A valine stands out on one helix of the target, a hydrophobic side chain among charged neighbors. The target is the FAD assembly factor SdhE from Legionellaceae, and the design facing it is a helical minibinder of 94 residues.

Target sequence: MNIEERKAKIRWQSRRGMLELDVILERFLKARLNDMTTLELDVFEAVLNNPDPDLYAWLMGYESSSNKEFADCVTTIRSYNQFKSID

Starting design: SLSEAEILEIYIKKYEHFLRRLENAKSLDEARRIVDEEAEEGKKLDEKVAGGLHQMGGIAVLASMIKSEDDLKFIIENTKQKIADLKAKKKAAQ

Folding the sequences together gives this model.
């Protein structure tokens, strides 16, 4: 599978069907997908292979993964979104 | 009891209404208020329908993400895609 096919697969896998998750993931991918190393892509895909309830809790900031590599990846994804409240 | 297709149609209409309101917002403040209002209504809908299909109340987080016109445009485009996804699921369920 060439890199363009891999990127297309990742974009497809990132569509979770929950609007808030889709916004979070798409913003990250627009910023990073073309610059990620193979190792970074491997970790990102592994994160996406978790069940939606876990992914939701992590990306919304309700919980952290016990897997350090996943937790670091989620922190990076969240850094491309503006989660600090100004309410 | 409601069928899968009927539940999908209810959420399609709710998201189409949300989209229309966002597209017509006159300010970022108004857009954030729209998100909060529709999230609150969505939470009530989620409870009423008892649906595991979607939790529209979760869109409340989007209000904090609207810091610029680009943020709003990004949310609008994703809402269009959400509606398209729901319509495809409804067609498959019929």

Every structure and binding outcome described here is computed rather than measured. Each mutant is made from the best design so far and compared with it, and its substitutions are carried forward only where stated.

We begin with G to R at position 58, in binder helix 3, where glycine only grazes the target's E20, Y56 and M60. The substitution is predicted to be unfavorable for binding. Arginine rests against the target's M18, E20 and Y56, but added contact need not help: a long side chain probably crowds this spot.

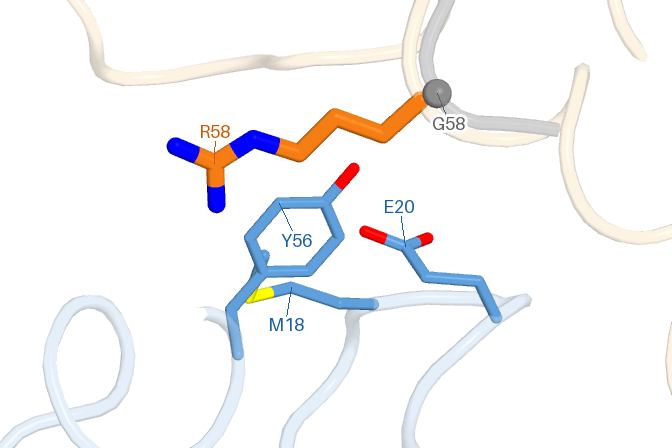
G to R at position 58, with the old residue in gray, the new one in orange and the target's M18, E20 and Y56 in blue. These views use one predicted model apiece and draw its polar contacts as dashes; the text follows the consensus of the predictions, so the two can differ.

L to K at position 53 changes a loop residue with no lasting target contact. The mutant is predicted to be an equally effective binder. Lysine finds no steady partner either, which may explain why its charge is tolerated.

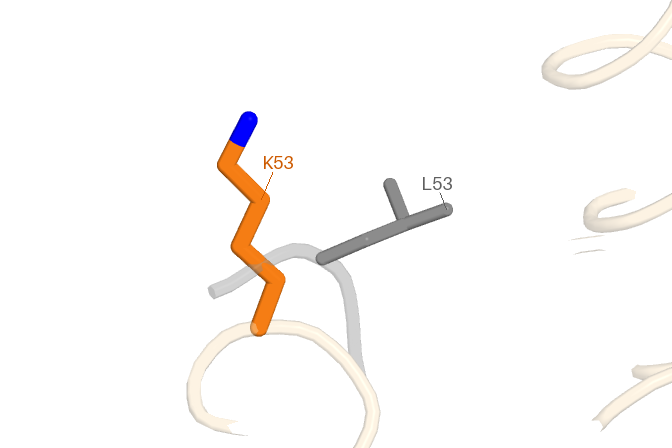
L to K at position 53, with no target residue near enough to draw.

A to G at position 50 alters another loop residue that does not engage the target. Should the binder carry it, affinity is expected to hold steady. Glycine also stays clear, so the lost methyl group seems dispensable.

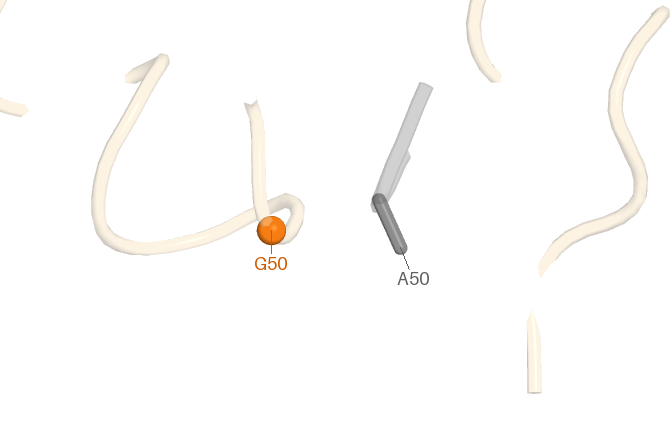
A to G at position 50, with no target residue close enough to show.

The next mutant combines E to D at position 30, A to G at position 50, L to K at position 53 and N to V at position 78. Of the old residues, only N78 in helix 4 engages the target, hydrogen bonding to its R15 and E26 and leaning on its V23. Predicted affinity increases, and all four substitutions are carried forward.

V78 lies against the target's D22, V23 and E26, while K53 skims its R16, G17, M18 and D52. The binder's D30 and G50 make no steady contact, but its K82 and D85 gain packing against the target's L19 and R15, respectively. A nonpolar partner for the target's V23 is a plausible cause, though this mutant alone cannot assign credit.

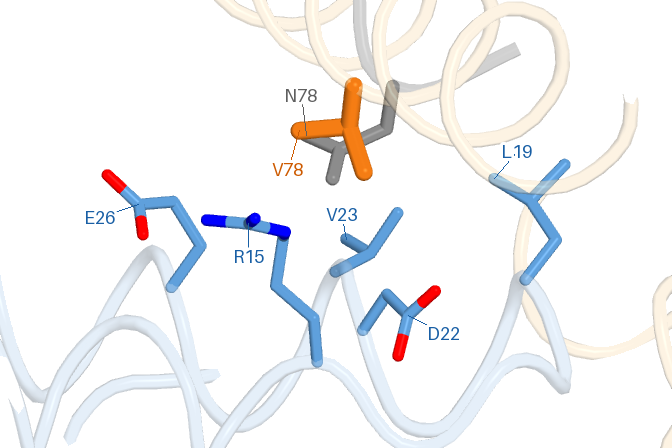
N to V at position 78, with the target's R15, L19, D22, V23 and E26.

L to S at position 62 replaces a helix 3 leucine that sits on the target's L19 and V23. This is predicted to be unfavorable for binding. Serine makes a backbone hydrogen bond with the target's E20, the pose shifts, and the binder's M65 leaves the target's F83. A small polar residue probably cannot anchor the hydrophobic patch.

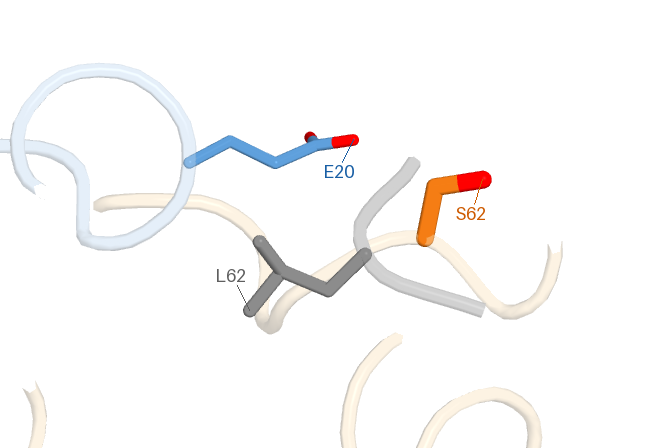
L to S at position 62 beside the target's E20, with the old binder laid onto the new pose.

G to Y at position 58 revisits the glycine that lightly brushes the target's E20 and Y56. The mutant is predicted to be a far weaker binder. It cannot be placed reliably on the target, so its contacts are unknown. Taken with arginine, the result suggests little room for bulk here.

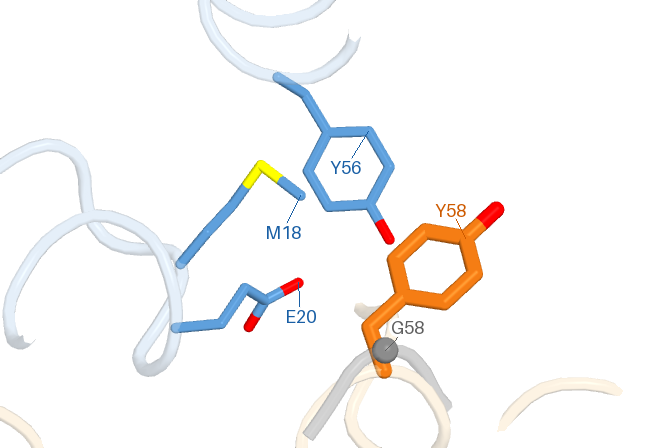
G to Y at position 58, with the target's M18, E20 and Y56.

D to E at position 36 lengthens a helix 2 side chain that has no stable target contact. With this substitution, affinity is expected to rise, and it is kept. Glutamate makes no stable contact either, so the interface does not explain the gain.

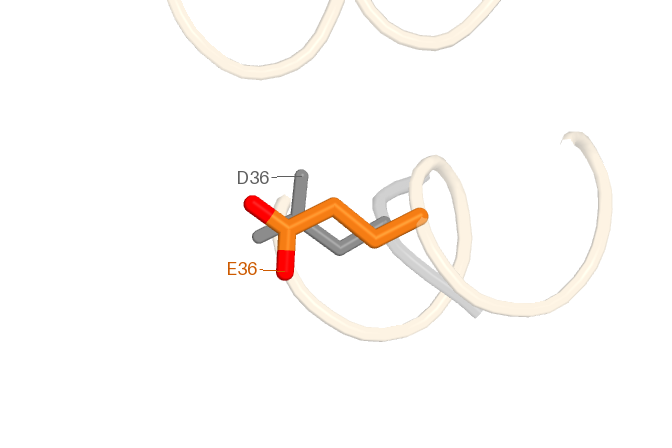
D to E at position 36, with no target residue near enough to draw.

K to R at position 82 changes a helix 4 lysine that rests on the target's G17 and hydrogen bonds to its backbone. Predicted affinity increases, and arginine is carried forward. It makes the same contacts, leaving the reason unclear.

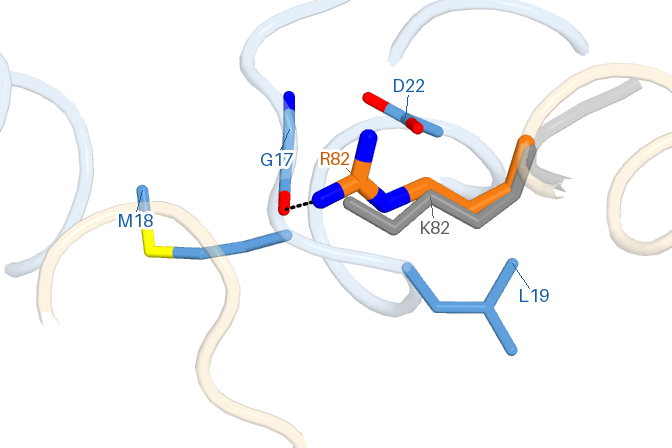
K to R at position 82, with the target's G17, M18, L19 and D22.

F to M at position 74 removes a helix 4 ring that spans the target's V23, E26, R27 and K30. The substitution is modelled as unfavorable for binding. Methionine keeps all these partners but V23, while the binder's V61 and M65 lose the target's F83, and M65 also loses its I24. A broad, rigid ring may seat the binder better than a flexible chain.

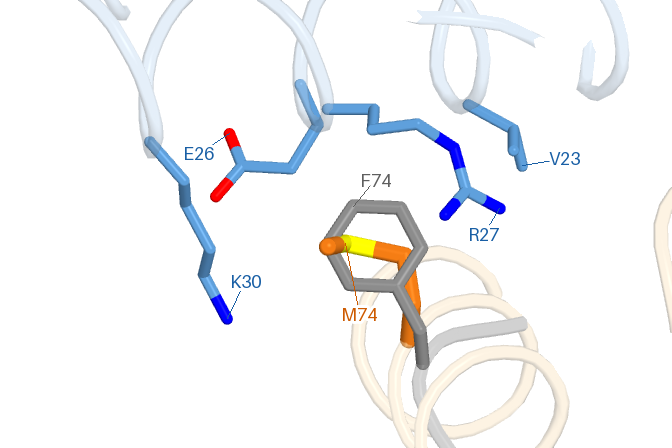
F to M at position 74, with the target's V23, E26, R27 and K30.

Now consider L to F at position 62, K to E at position 67, D to G at position 71 and F to L at position 74 together. On the target, the old leucine covers L19 and V23, the lysine meets Q82 and the backbone of S85, the aspartate forms a salt bridge with R27, and the phenylalanine reaches from V23 to K30. This mutant is predicted to bind far more weakly.

F62 retains the leucine's partners and adds the target's E20. E67 takes over the salt bridge that G71 cannot make, and L74 misses the target's V23. The binder's F18 also loses the target's L19. Disturbed hydrophobic packing may be responsible, but no single substitution can be blamed.

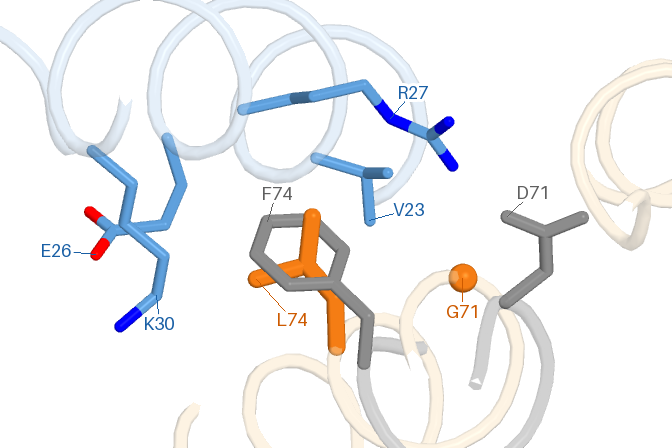
F to L at position 74 and D to G at position 71, with the target's V23, E26, R27 and K30.

Another mutant joins Q to L at position 55, F to D at position 74, I to V at position 75 and D to Y at position 85. Beforehand, Q55 grazes the target's G17 and M18, F74 and I75 share its V23, and D85 pairs with its R15. Should the binder carry all four, its affinity is expected to fall sharply.

D74 forms salt bridges with the target's R27 and K30, but V75 hardly reaches its V23, Y85 has no steady partner, and L55 remains peripheral. The new charge pairs apparently cannot make up for the combined losses.

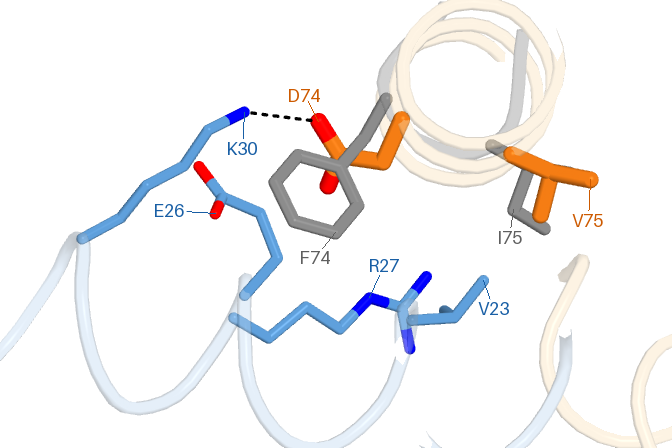
F to D at position 74 and I to V at position 75, with the target's V23, E26, R27 and K30.

F to P at position 74 again replaces the ring lying across the target's V23, E26, R27 and K30. Predicted affinity decreases greatly. Of these residues, proline reaches only R27, and the binder's D85 loses its packing against the target's R15. Besides covering less surface, proline lacks a backbone NH and may distort helix 4.

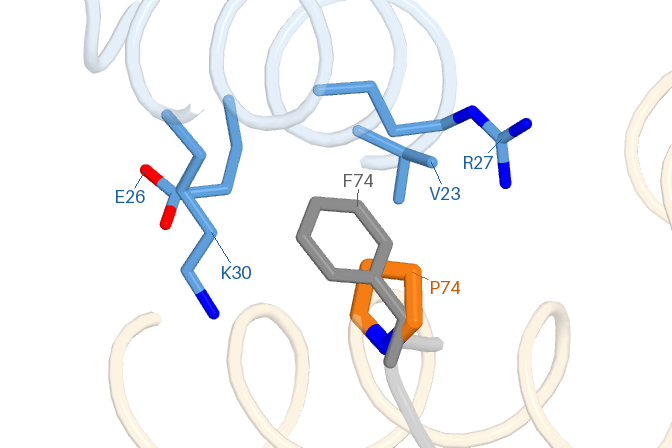
F to P at position 74, with the target's V23, E26, R27 and K30.

V to N at position 78 restores the starting residue where valine contacts the target's D22, V23 and E26. The reversal is predicted to be strongly unfavorable for binding. Asparagine hydrogen bonds to the target's R15 and still meets its V23, but the binder's I75 loses that valine. This isolates position 78 from the earlier combination and suggests that nonpolar fit is worth more here than a hydrogen bond.

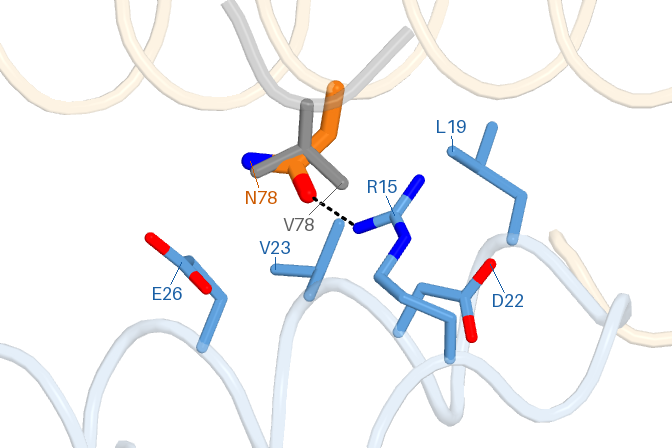
V to N at position 78, with the target's R15, L19, D22, V23 and E26.

V to N at position 61 changes a helix 3 residue nestled against the target's M60 and F83. The mutant is modelled as a much weaker binder. Asparagine keeps M60 but trades F83 for hydrogen bonds with the target's E20, Y56 and Y62, and the binder's Y15 and F18 lose the target's L19. Polar groups must shed water to pair up, so the new bonds probably repay little of the lost packing.

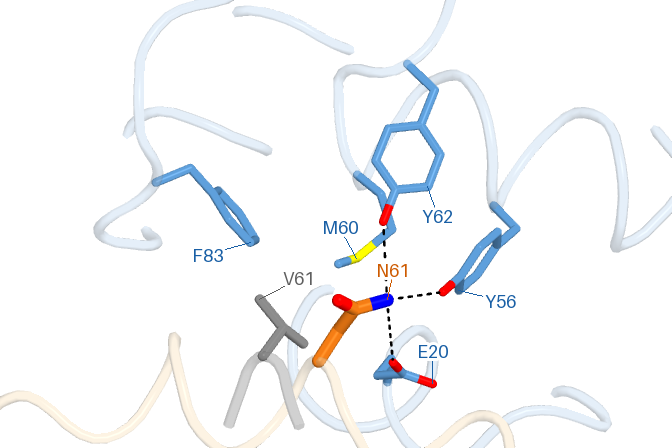
V to N at position 61, with the target's E20, Y56, M60, Y62 and F83.

R to L at position 82 replaces the arginine that touches the target's G17 and bonds to its backbone. With leucine here, affinity is expected to rise, and the substitution is kept. The hydrogen bond is gone, but L82 contacts the target's G17 and L19. The binder's V78 now also reaches that leucine, and its Q55 hydrogen bonds to the target's Y56. Fuller burial of the target's L19 is a likely reason.

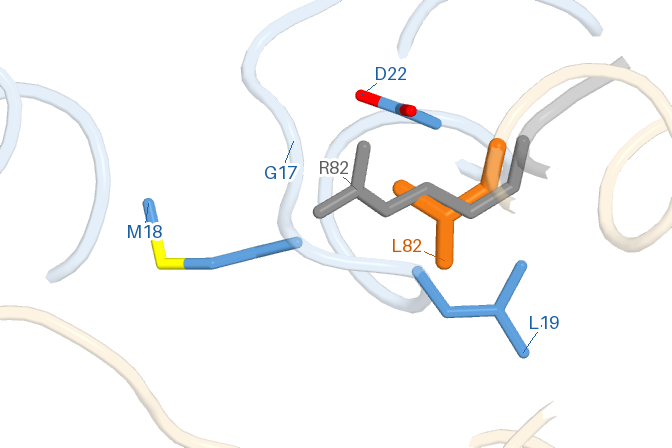
R to L at position 82, with the target's G17, M18, L19 and D22.

K to G at position 89 removes a side chain late in helix 4 that just brushes the target's R16 and G17. Predicted affinity is maintained. Glycine has no steady partner, while the binder's K90 picks up the target's W12 and R15. The old contact may be too slight to matter, or the neighbor may compensate.

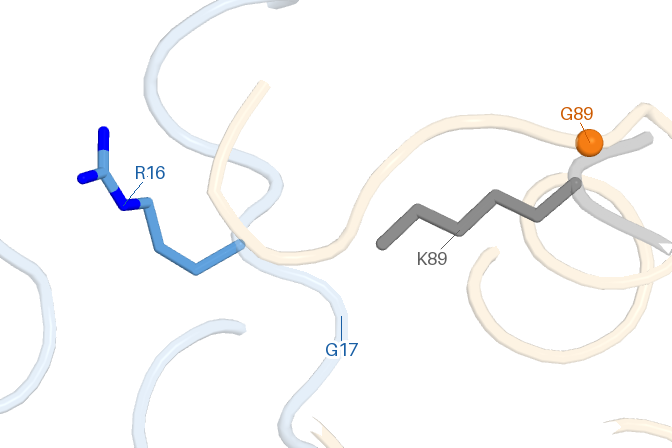
K to G at position 89, with the target's R16 and G17.

Y to F at position 15 takes the hydroxyl off a helix 1 ring that leans on the target's L19. This is predicted to be neutral for binding. Phenylalanine keeps the contact, suggesting that the ring alone suffices.

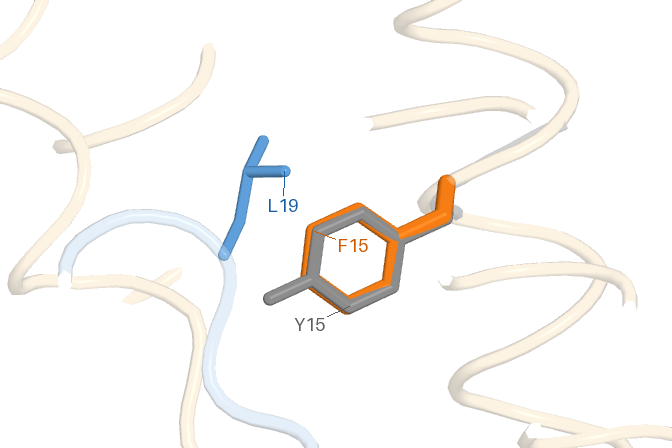
Y to F at position 15, with the target's L19.

L to H at position 62 returns to the leucine covering the target's L19 and V23. The mutant is predicted to be a far weaker binder. Histidine still touches both and hydrogen bonds to the target's backbone at L19 and E20, but the binder's Q55 loses the target's M18 and Y56, and its I75 loses the target's V23. As with serine, a polar side chain seems ill suited to this patch.

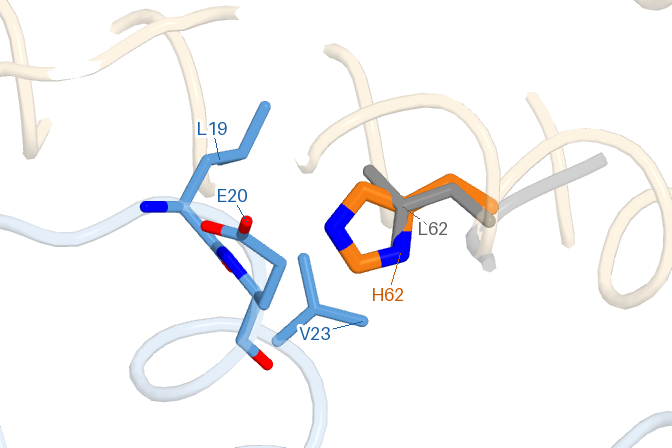
L to H at position 62, with the target's L19, E20 and V23.

K to E at position 67 reverses the charge of a loop residue resting on the target's Q82. Should the binder carry it, affinity is expected to hold steady, and lysine stays. Glutamate keeps the same contact, so charge seems unimportant here, and this substitution alone is unlikely to explain the loss in the combination that included it.

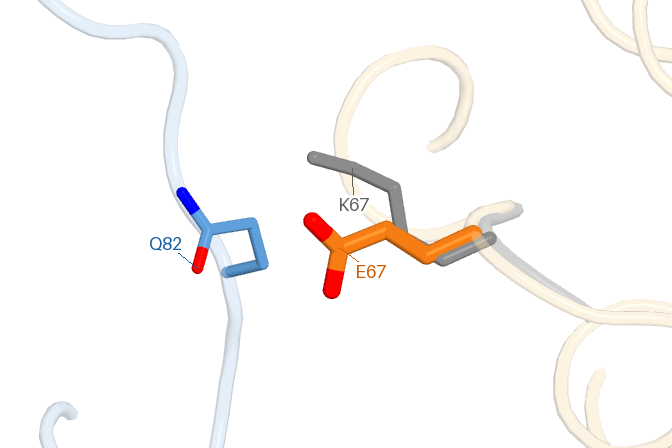
K to E at position 67, with the target's Q82.

The best design overall carries D30, E36, G50, K53, V78 and L82. It is predicted to bind far better than the starting design, with a confidently modelled interface.

Final design: SLSEAEILEIYIKKYEHFLRRLENAKSLDDARRIVEEEAEEGKKLDEKVGGGKHQMGGIAVLASMIKSEDDLKFIIEVTKQLIADLKAKKKAAQ

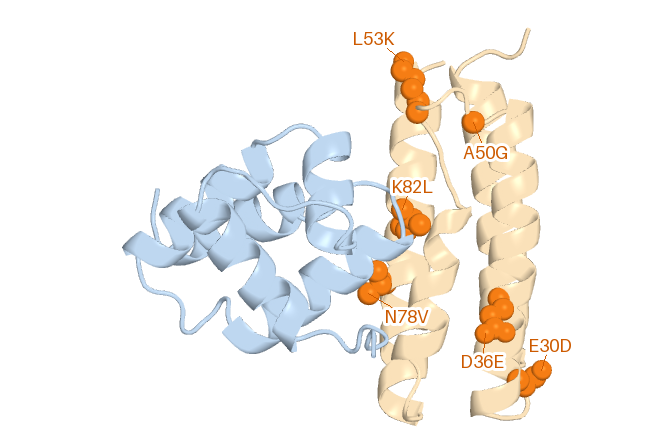
The whole final complex, with the target in pale blue, the binder in pale orange and the side chains that differ from the start as orange spheres.

The predictions favor a binder that covers the target's L19 and V23 with nonpolar side chains: leucine at positions 62 and 82, phenylalanine at 74 and valine at 78. The binder's F18, I59 and I75 surround these, along with either tyrosine or phenylalanine at 15. Valine is also favored at 61, against the target's M60 and F83, with the binder's M65 alongside. The binder's D71 and D85 pair with the target's R27 and R15, although neither is tested alone.

The predictions argue against bulky replacements for glycine at 58, polar residues at 61, 62 or 78, and loss of the ring at 74. At the center of this site, they favor close hydrophobic fit over extra hydrogen bonds.